Substitutions in a minibinder against an acyl-CoA thioester hydrolase

A tryptophan on a strand of this Flavobacteriaceae acyl-CoA thioester hydrolase offered a binder both a broad ring to lean against and a backbone to pair with. The starting design, a 63-residue minibinder, laid its own strand beside it and rested two helices on a neighbouring, largely nonpolar surface. All structures were predicted and all binding outcomes inferred from them; nothing was measured.

Target sequence: MQVYTEERTVAQHDLDALNHVNNVRYVEWIQSISESHWLTATDNAARKDLVWVVKNHNITYKRSAMLGDSLEIKTFIQETKGPLSIRVVEIRNNKTQQLLVYAITEWCLLDGVSLKPKRVPEAIQKLFG

Starting binder sequence: SRMFLMLDLDEPSSPEEFIREIRRQLRSGNLSPEQRRFLRRLLTNPEAYEDLFEFFKEISEAQ

A model of the two together, with the target as the first chain:
Amino acid sequence: MQVYTEERTVAQHDLDALNHVNNVRYVEWIQSISESHWLTATDNAARKDLVWVVKNHNITYKRSAMLGDSLEIKTFIQETKGPLSIRVVEIRNNKTQQLLVYAITEWCLLDGVSLKPKRVPEAIQKLFG
Amino acid sequence: SRMFLMLDLDEPSSPEEFIREIRRQLRSGNLSPEQRRFLRRLLTNPEAYEDLFEFFKEISEAQ
């Protein structure tokens, strides 16, 4: 299982009116790290004519984050089922180690030419463990 | 590099709701030109988006 990690410090522009990180921001971070992991693990040839669409997000907001918090954002592919890639994203406070957000996203691979669901190639599955 | 599309489908119950979500994402302004071209292709191809909707429905029901 290949794990990809990024760090992020909560900035003023991430906050809502209650001075907690806006939930929309978490969704943006979840999508961003997923894309970064994909781009880091693959090259242009492997990505040719492939499109990922989200079928479903399941996001649990366990605790708030505040201005200046240092966050660890961690992601990995939990399972691959035909055209589906099940991705986990975990967001933790670096100091307290508390889990702040837990997300499971069902990504569906499409053939970029036919627009039909496409089984995730074995070579790609191996890159993510 | 523009291979990620955010189709947050919110478990649509019909192809009409699926189309509505595709249109909403086109209006959001948060898409790359490649992503916009893909969604426009999908939207102008009823067979494709109906097949995708039916596929998503199938795998949800098999769960």
């Amino acid at each position: 299982m290949q794990v990809y990690t990024e760090e992020r410090t909560v900035a003023q522009h991430d906050l809502d009116a209650l001075n907690h990180v806006n939930n929309v921001r978490y969704v943006e971070w979840i999508q961003s790290i997923s894309e970064s992991h994909w781009l880091t693990a693959t090259d242009n040839a492997a990505r040719k004519d492939l499109v990922w669409v989200v079928k479903n997000h399941n996001i649990t907001y366990k605790r708030s984050a505040m201005l200046g918090d240092s966050l660890e954002i961690k992601t990995f592919i939990q399972e691959t089922k035909g055209p589906l890639s099940i991705r986990v994203v975990e967001i933790r406070n670096n100091k307290t180690q508390q889990l702040l957000v837990y997300a499971i996203t069902e990504w569906c691979l499409l053939d970029g030419v036919s627009l039909k669901p496409k089984r995730v190639p074995e070579a790609i599955q191996k890159l993510f463990g | 590099s523009r291979m990620f599309l955010m189709l947050d489908l919110d478990e649509p119950s019909s192809p009409e709701e699926f189309i509505r979500e595709i249109r909403r994402q086109l209006r959001s302004g948060n898409l790359s030109p490649e992503q916009r071209r893909f969604l426009r292709r999908l939207l102008t191809n009823p067979e494709a988006y109906e097949d995708l909707f039916e596929f998503f429905k199938e795998i949800s029901e098999a769960q």

That tryptophan was target W52. Each step altered the working design, meaning the best binder so far, and was judged against it.

Step 1. Introduced into the working design, S1N+R41Y produced a large loss in predicted binding. Binder S1, at the chain's tip, had only grazed target L39, whereas R41 in helix 2 had hydrogen-bonded to the backbone of target G112 and V113 and rested on L115. The variant could not be placed reliably, so losing those bonds was only a possible cause.

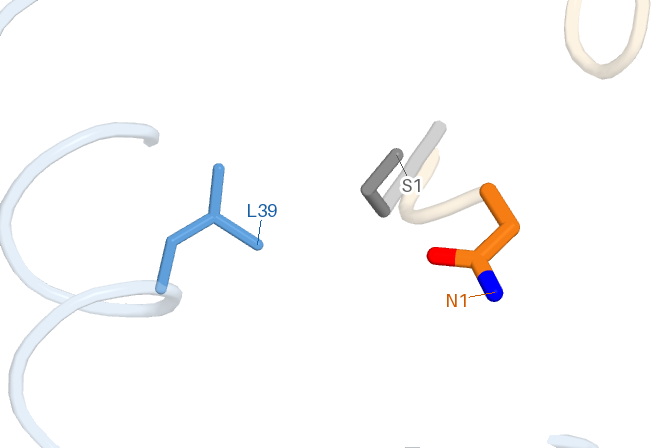
S1N near target L39, with the old side chain gray, the new one orange and target residues blue. These views use one predicted model apiece and draw its polar contacts as dashes; a bond that most other predictions lack is treated as absent in the text.

Step 2. For M3Y+F4W, predicted binding was about unchanged, and the pair was not kept. On the binder strand, F4 had nestled among target S34, E35, W38, W52 and W107; tryptophan retained only W52. Loop position 3 stayed peripheral. A new backbone hydrogen bond from binder L7 to target V54 may have offset the lost packing.

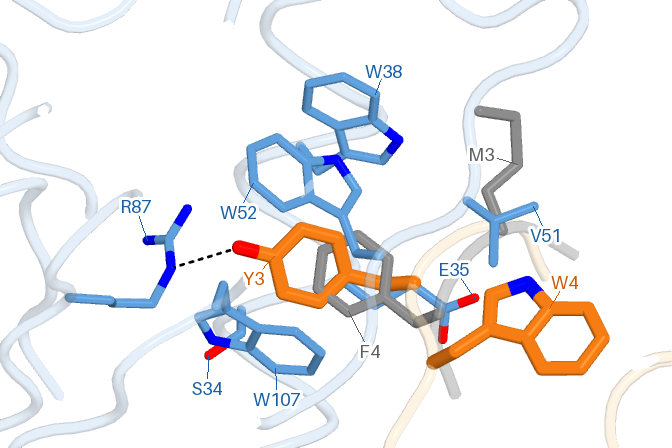
M3Y+F4W beside target W38, W52 and W107.

Step 3. When F4M+L5I was introduced, the complex was predicted to be tighter, and this became the working design. Binder M4 reached the same target residues as phenylalanine. I5 gave up packing on target V53 but kept V51 and extended its backbone pairing from W52 to V54. A flexible methionine may fit the pocket more easily, and isoleucine favors strands, but neither was tested alone.

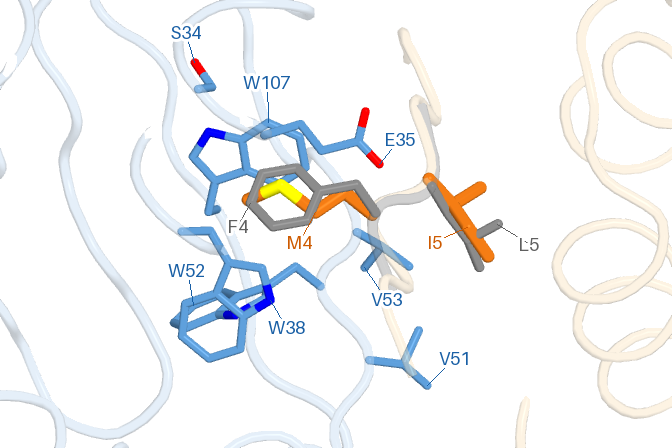
F4M+L5I against target W38, V51, W52, V53 and W107.

Step 4. A48L+F56Y meant a probable severe impairment of modelled binding. In helix 3, binder A48 had touched target L115, and F56 had lain against K55 and C108. No trustworthy arrangement emerged for the variant. Both substitutions added bulk, so crowding was a plausible but unconfirmed cause.

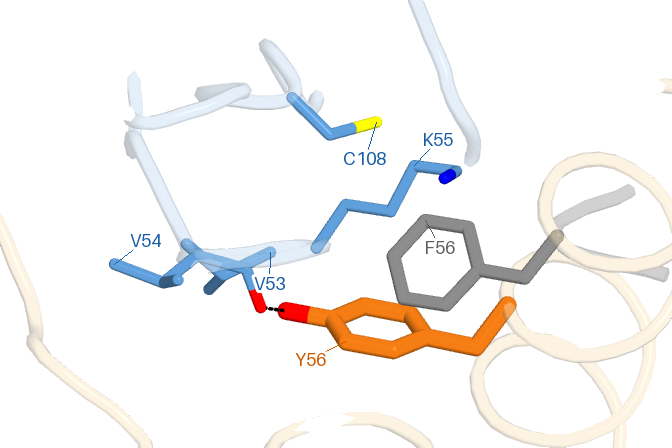
F56Y near target V53, V54, K55 and C108.

Step 5. R41Y+N45H fell far short of the working design in the predictions. Binder Y41 still met target L115 but lacked arginine's hydrogen bonds to G112 and V113, while loop residue H45 found no lasting contact. Binder D51 also lost its salt bridge to target K116. Tyrosine probably could not replace a group able to donate several hydrogen bonds to a loop's backbone.

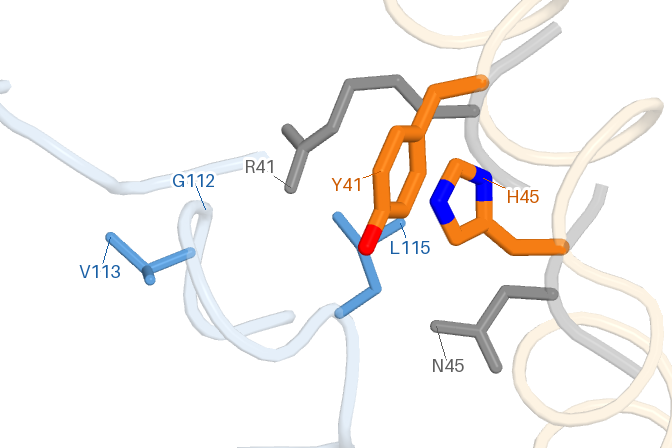
R41Y+N45H beside target G112, V113 and L115.

Step 6. M3N+M6E was flagged as probably looser in the computed comparison. Binder N3 exchanged packing on target V51 for hydrogen bonds to the R47 and L50 backbone. On the binder strand, M6 had covered target Q31, V54, H57 and W107; glutamate hydrogen-bonded to Q31 but left H57 and W107. Placing a charge on this partly nonpolar patch may have cost more than the new bonds returned.

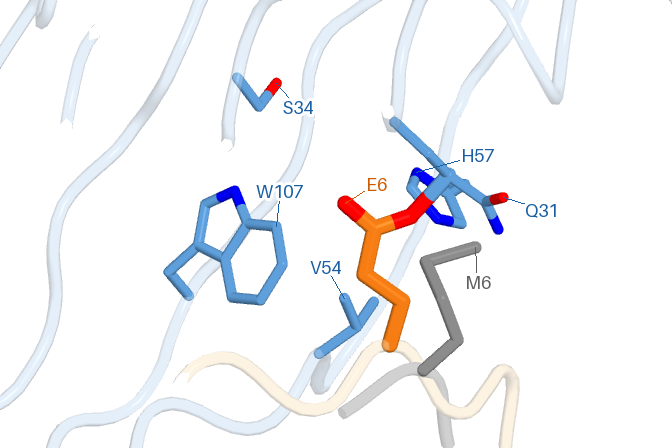
M6E among target Q31, V54, H57 and W107.

Step 7. Made in the working design, I5L+F38Y brought a steep drop in expected binding. Returning binder position 5 to leucine removed the backbone bond to target V54. In helix 2, F38 had spanned target V51, L110 and L115; tyrosine met V51 and G112 instead. Its hydroxyl may have been unwelcome beside the leucines, though the reduced strand pairing could also have mattered.

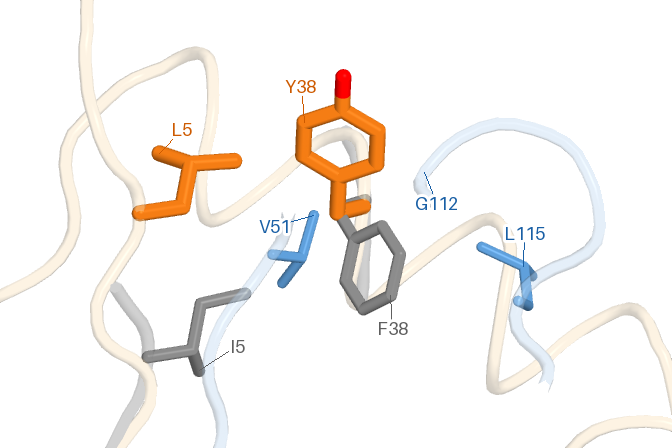
I5L+F38Y near target V51, G112 and L115, with the old binder laid onto the new pose.

Step 8. For A48K+F55L, the prediction was greatly weakened binding. Binder F55, in helix 3, had sat against target P83, C108 and P117, and A48 against L115. The new complex was too uncertain to read. Leucine's shorter reach and lysine's charge beside a nonpolar residue were both possible liabilities.

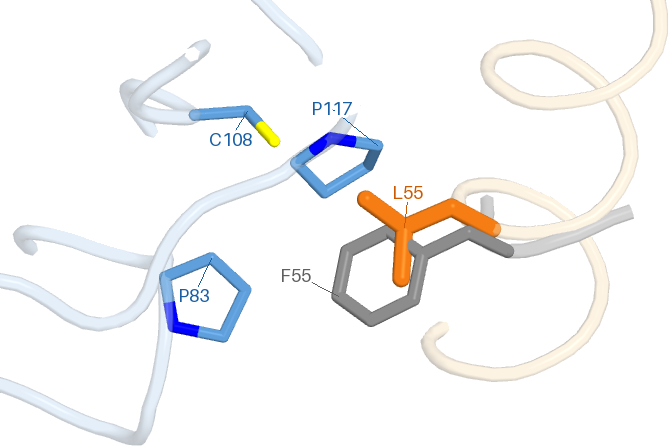
F55L beside target P83, C108 and P117.

Step 9. With A48I+F55I in place, the modelled complex was much weaker. Binder I48 still touched target L115, but I55 held only P117, letting go of P83 and C108. This suggested that a short, branched side chain could not span the patch, although extra bulk at position 48 may have contributed.

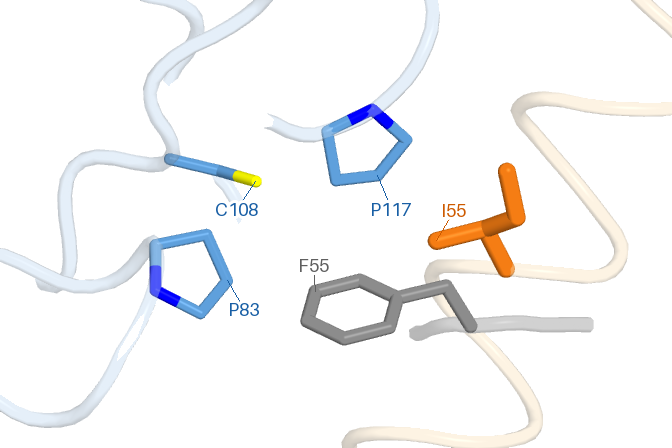
F55I facing target P83, C108 and P117.

Step 10. M4L+L9S+R41T+N45M amounted to a likely impairment of computed binding. Binder L4 kept only target W107 from methionine's pocket, and T41 lost the bonds to target G112 and V113. In the binder loops, S9 merely brushed target K55, as leucine had, while M45 gained packing on S114 and L115. That gain apparently could not cover the losses.

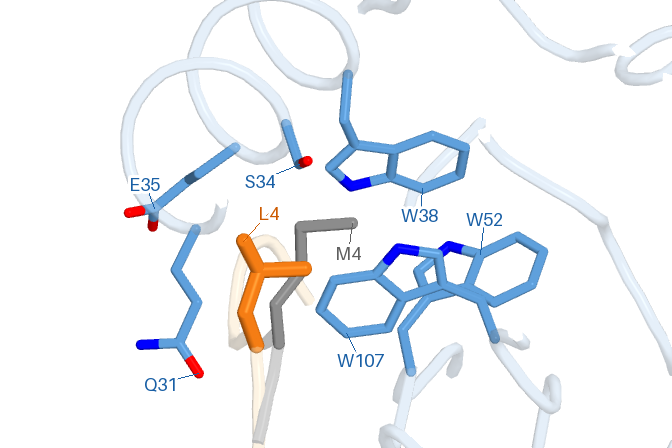
M4L among target S34, E35, W38, W52 and W107.

Step 11. R41P+L42F was predicted to underperform the working design. Binder F42 settled onto target L115, which leucine had hardly reached, but P41 nearly left L115 and made no bonds to G112 or V113. Proline cannot donate hydrogen bonds and may also have distorted helix 2.

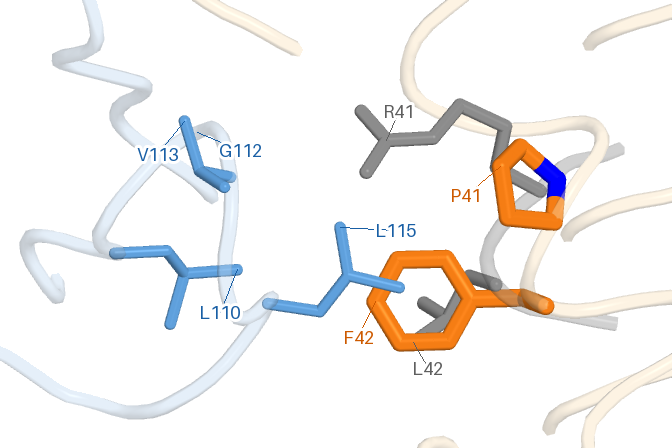
R41P+L42F near target L110, G112, V113 and L115.

Step 12. M4A+F55N registered as probably far looser in the modelling. Binder A4 scarcely reached target W52 and W107, and neighbouring I5 lost its backbone bond to W52. Binder N55 retained only target P117. Withdrawing nonpolar bulk from both patches likely outweighed the new polar contacts elsewhere, including a salt bridge from binder E47 to target K116.

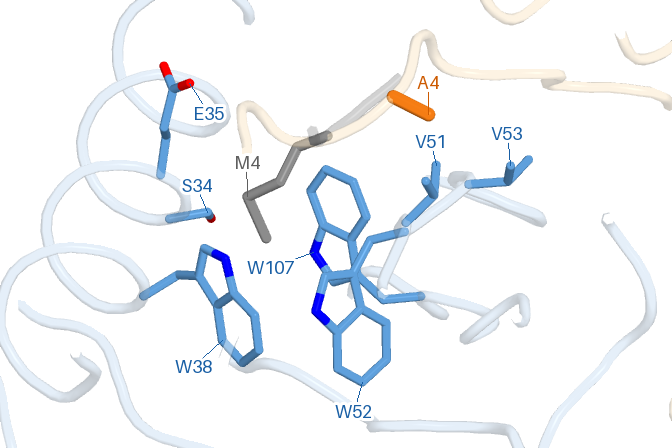
M4A facing target S34, E35, W38, W52 and W107.

Step 13. Added to the working design, L9Y+I59M produced a gain in predicted binding and was carried forward. Where binder L9 had skimmed target K55, tyrosine lay against V54 and K55 and hydrogen-bonded to the V54 backbone. Binder D10 gained hydrogen bonds to target N56 and H57. In helix 3, M59 kept target L84 but released K55. The better-engaged loop seemed the likelier source of the gain, though the substitutions were not separated.

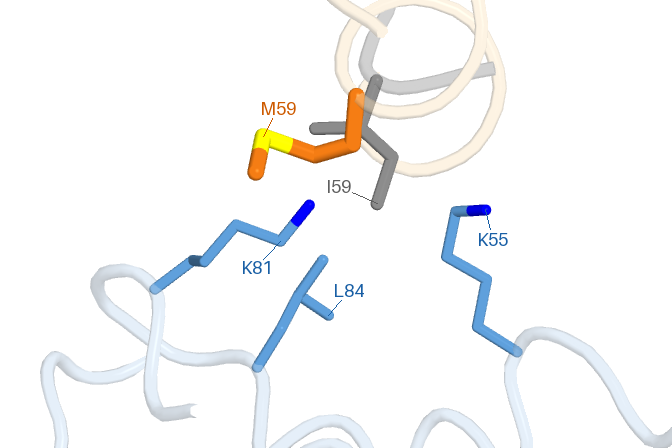
I59M near target K55, K81 and L84.

Step 14. For M3Q+E11D+L52I+F55M, the computed verdict was improved binding, and all four entered the working design. Binder Q3 traded packing on target V51 for contact with R47 and hydrogen bonds to W38 and the R47 and L50 backbone, a good use of its amide. Loop residue E11 had hardly touched the target; D11 paired with the backbone of target K55, formed a salt bridge with its side chain and hydrogen-bonded to N56, despite the like charge of nearby E106. In helix 3, I52 preserved contact with target L110 and P117, and M55 with P83, C108 and P117. The added polar bonds offered a plausible explanation, without singling out one substitution.

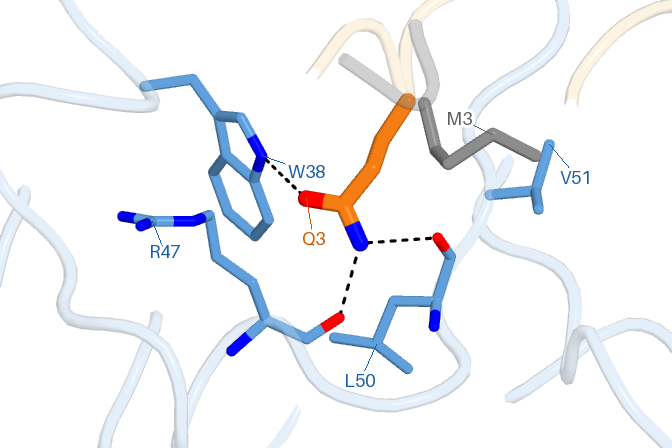
M3Q beside target W38, R47, L50 and V51.

Step 15. Once M6E+D51A was introduced, the complex was expected to be weaker. Binder E6 hydrogen-bonded to target H57 but lost W107, and Y9 came away from target V54. In helix 3, A51 touched target P117 in place of aspartate's salt bridge to K116. Either substitution could have caused the decline.

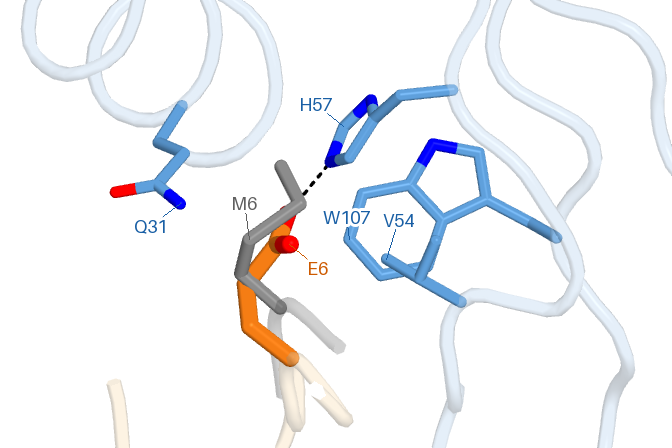
M6E near target Q31, V54, H57 and W107.

Step 16. M6E+I52L pointed to a probable major impairment of predicted binding. Binder E6 bonded to target Q31 and H57, yet again lost W107, and Y9 again released target V54. Binder L52 only grazed target L110 and P117. The larger drop than in step 15 hinted that isoleucine mattered in this setting, although leucine had packed there in earlier designs.

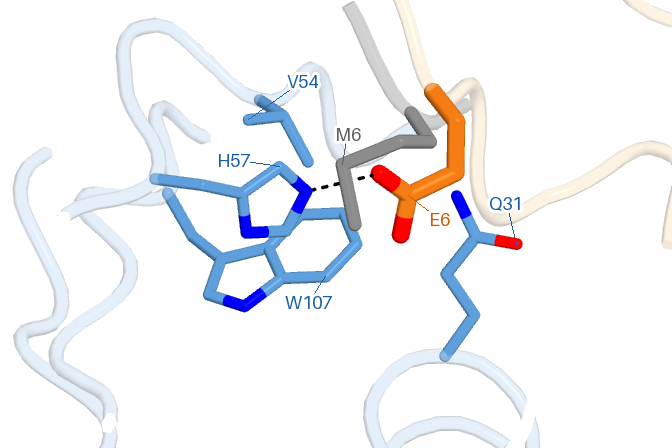
M6E against target Q31, V54, H57 and W107.

The best design overall came from step 14 and was predicted to bind far better than the start. It carried M3Q+F4M+L5I+L9Y+E11D+L52I+F55M+I59M.

Final binder sequence: SRQMIMLDYDDPSSPEEFIREIRRQLRSGNLSPEQRRFLRRLLTNPEAYEDIFEMFKEMSEAQ

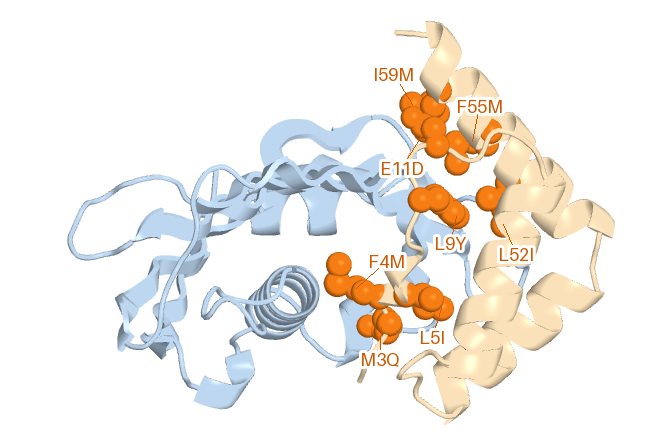
The final complex, with the target pale blue, the binder pale orange and side chains that differ from the start as orange spheres.

Because substitutions always came in groups, the preferences at single positions remained inferences. The predictions favored a binder strand paired with the target backbone at W52, with methionine at position 4 for the tryptophan-lined pocket, isoleucine at 5 and methionine at 6 reaching target W107. Aromatic residues appeared tolerable at 4. On either side of this strand they favored hydrogen-bonding side chains: binder Q3 toward target W38, and Y9 and D11 along target V54 to H57.

On the helices, the predictions favored binder F38 over target L110 and L115, arginine at 41 for the backbone of target G112 and V113, a small alanine at 48 and aspartate at 51 opposite target K116. Nonpolar residues at binder positions 52, 55, 56 and 59 completed the surface, with phenylalanine or methionine at 55 spanning target P83, C108 and P117. They disfavored designs that replaced binder R41, enlarged A48, or put glutamate at 6, tyrosine at 38 or 56, or shorter side chains at 4 or 55.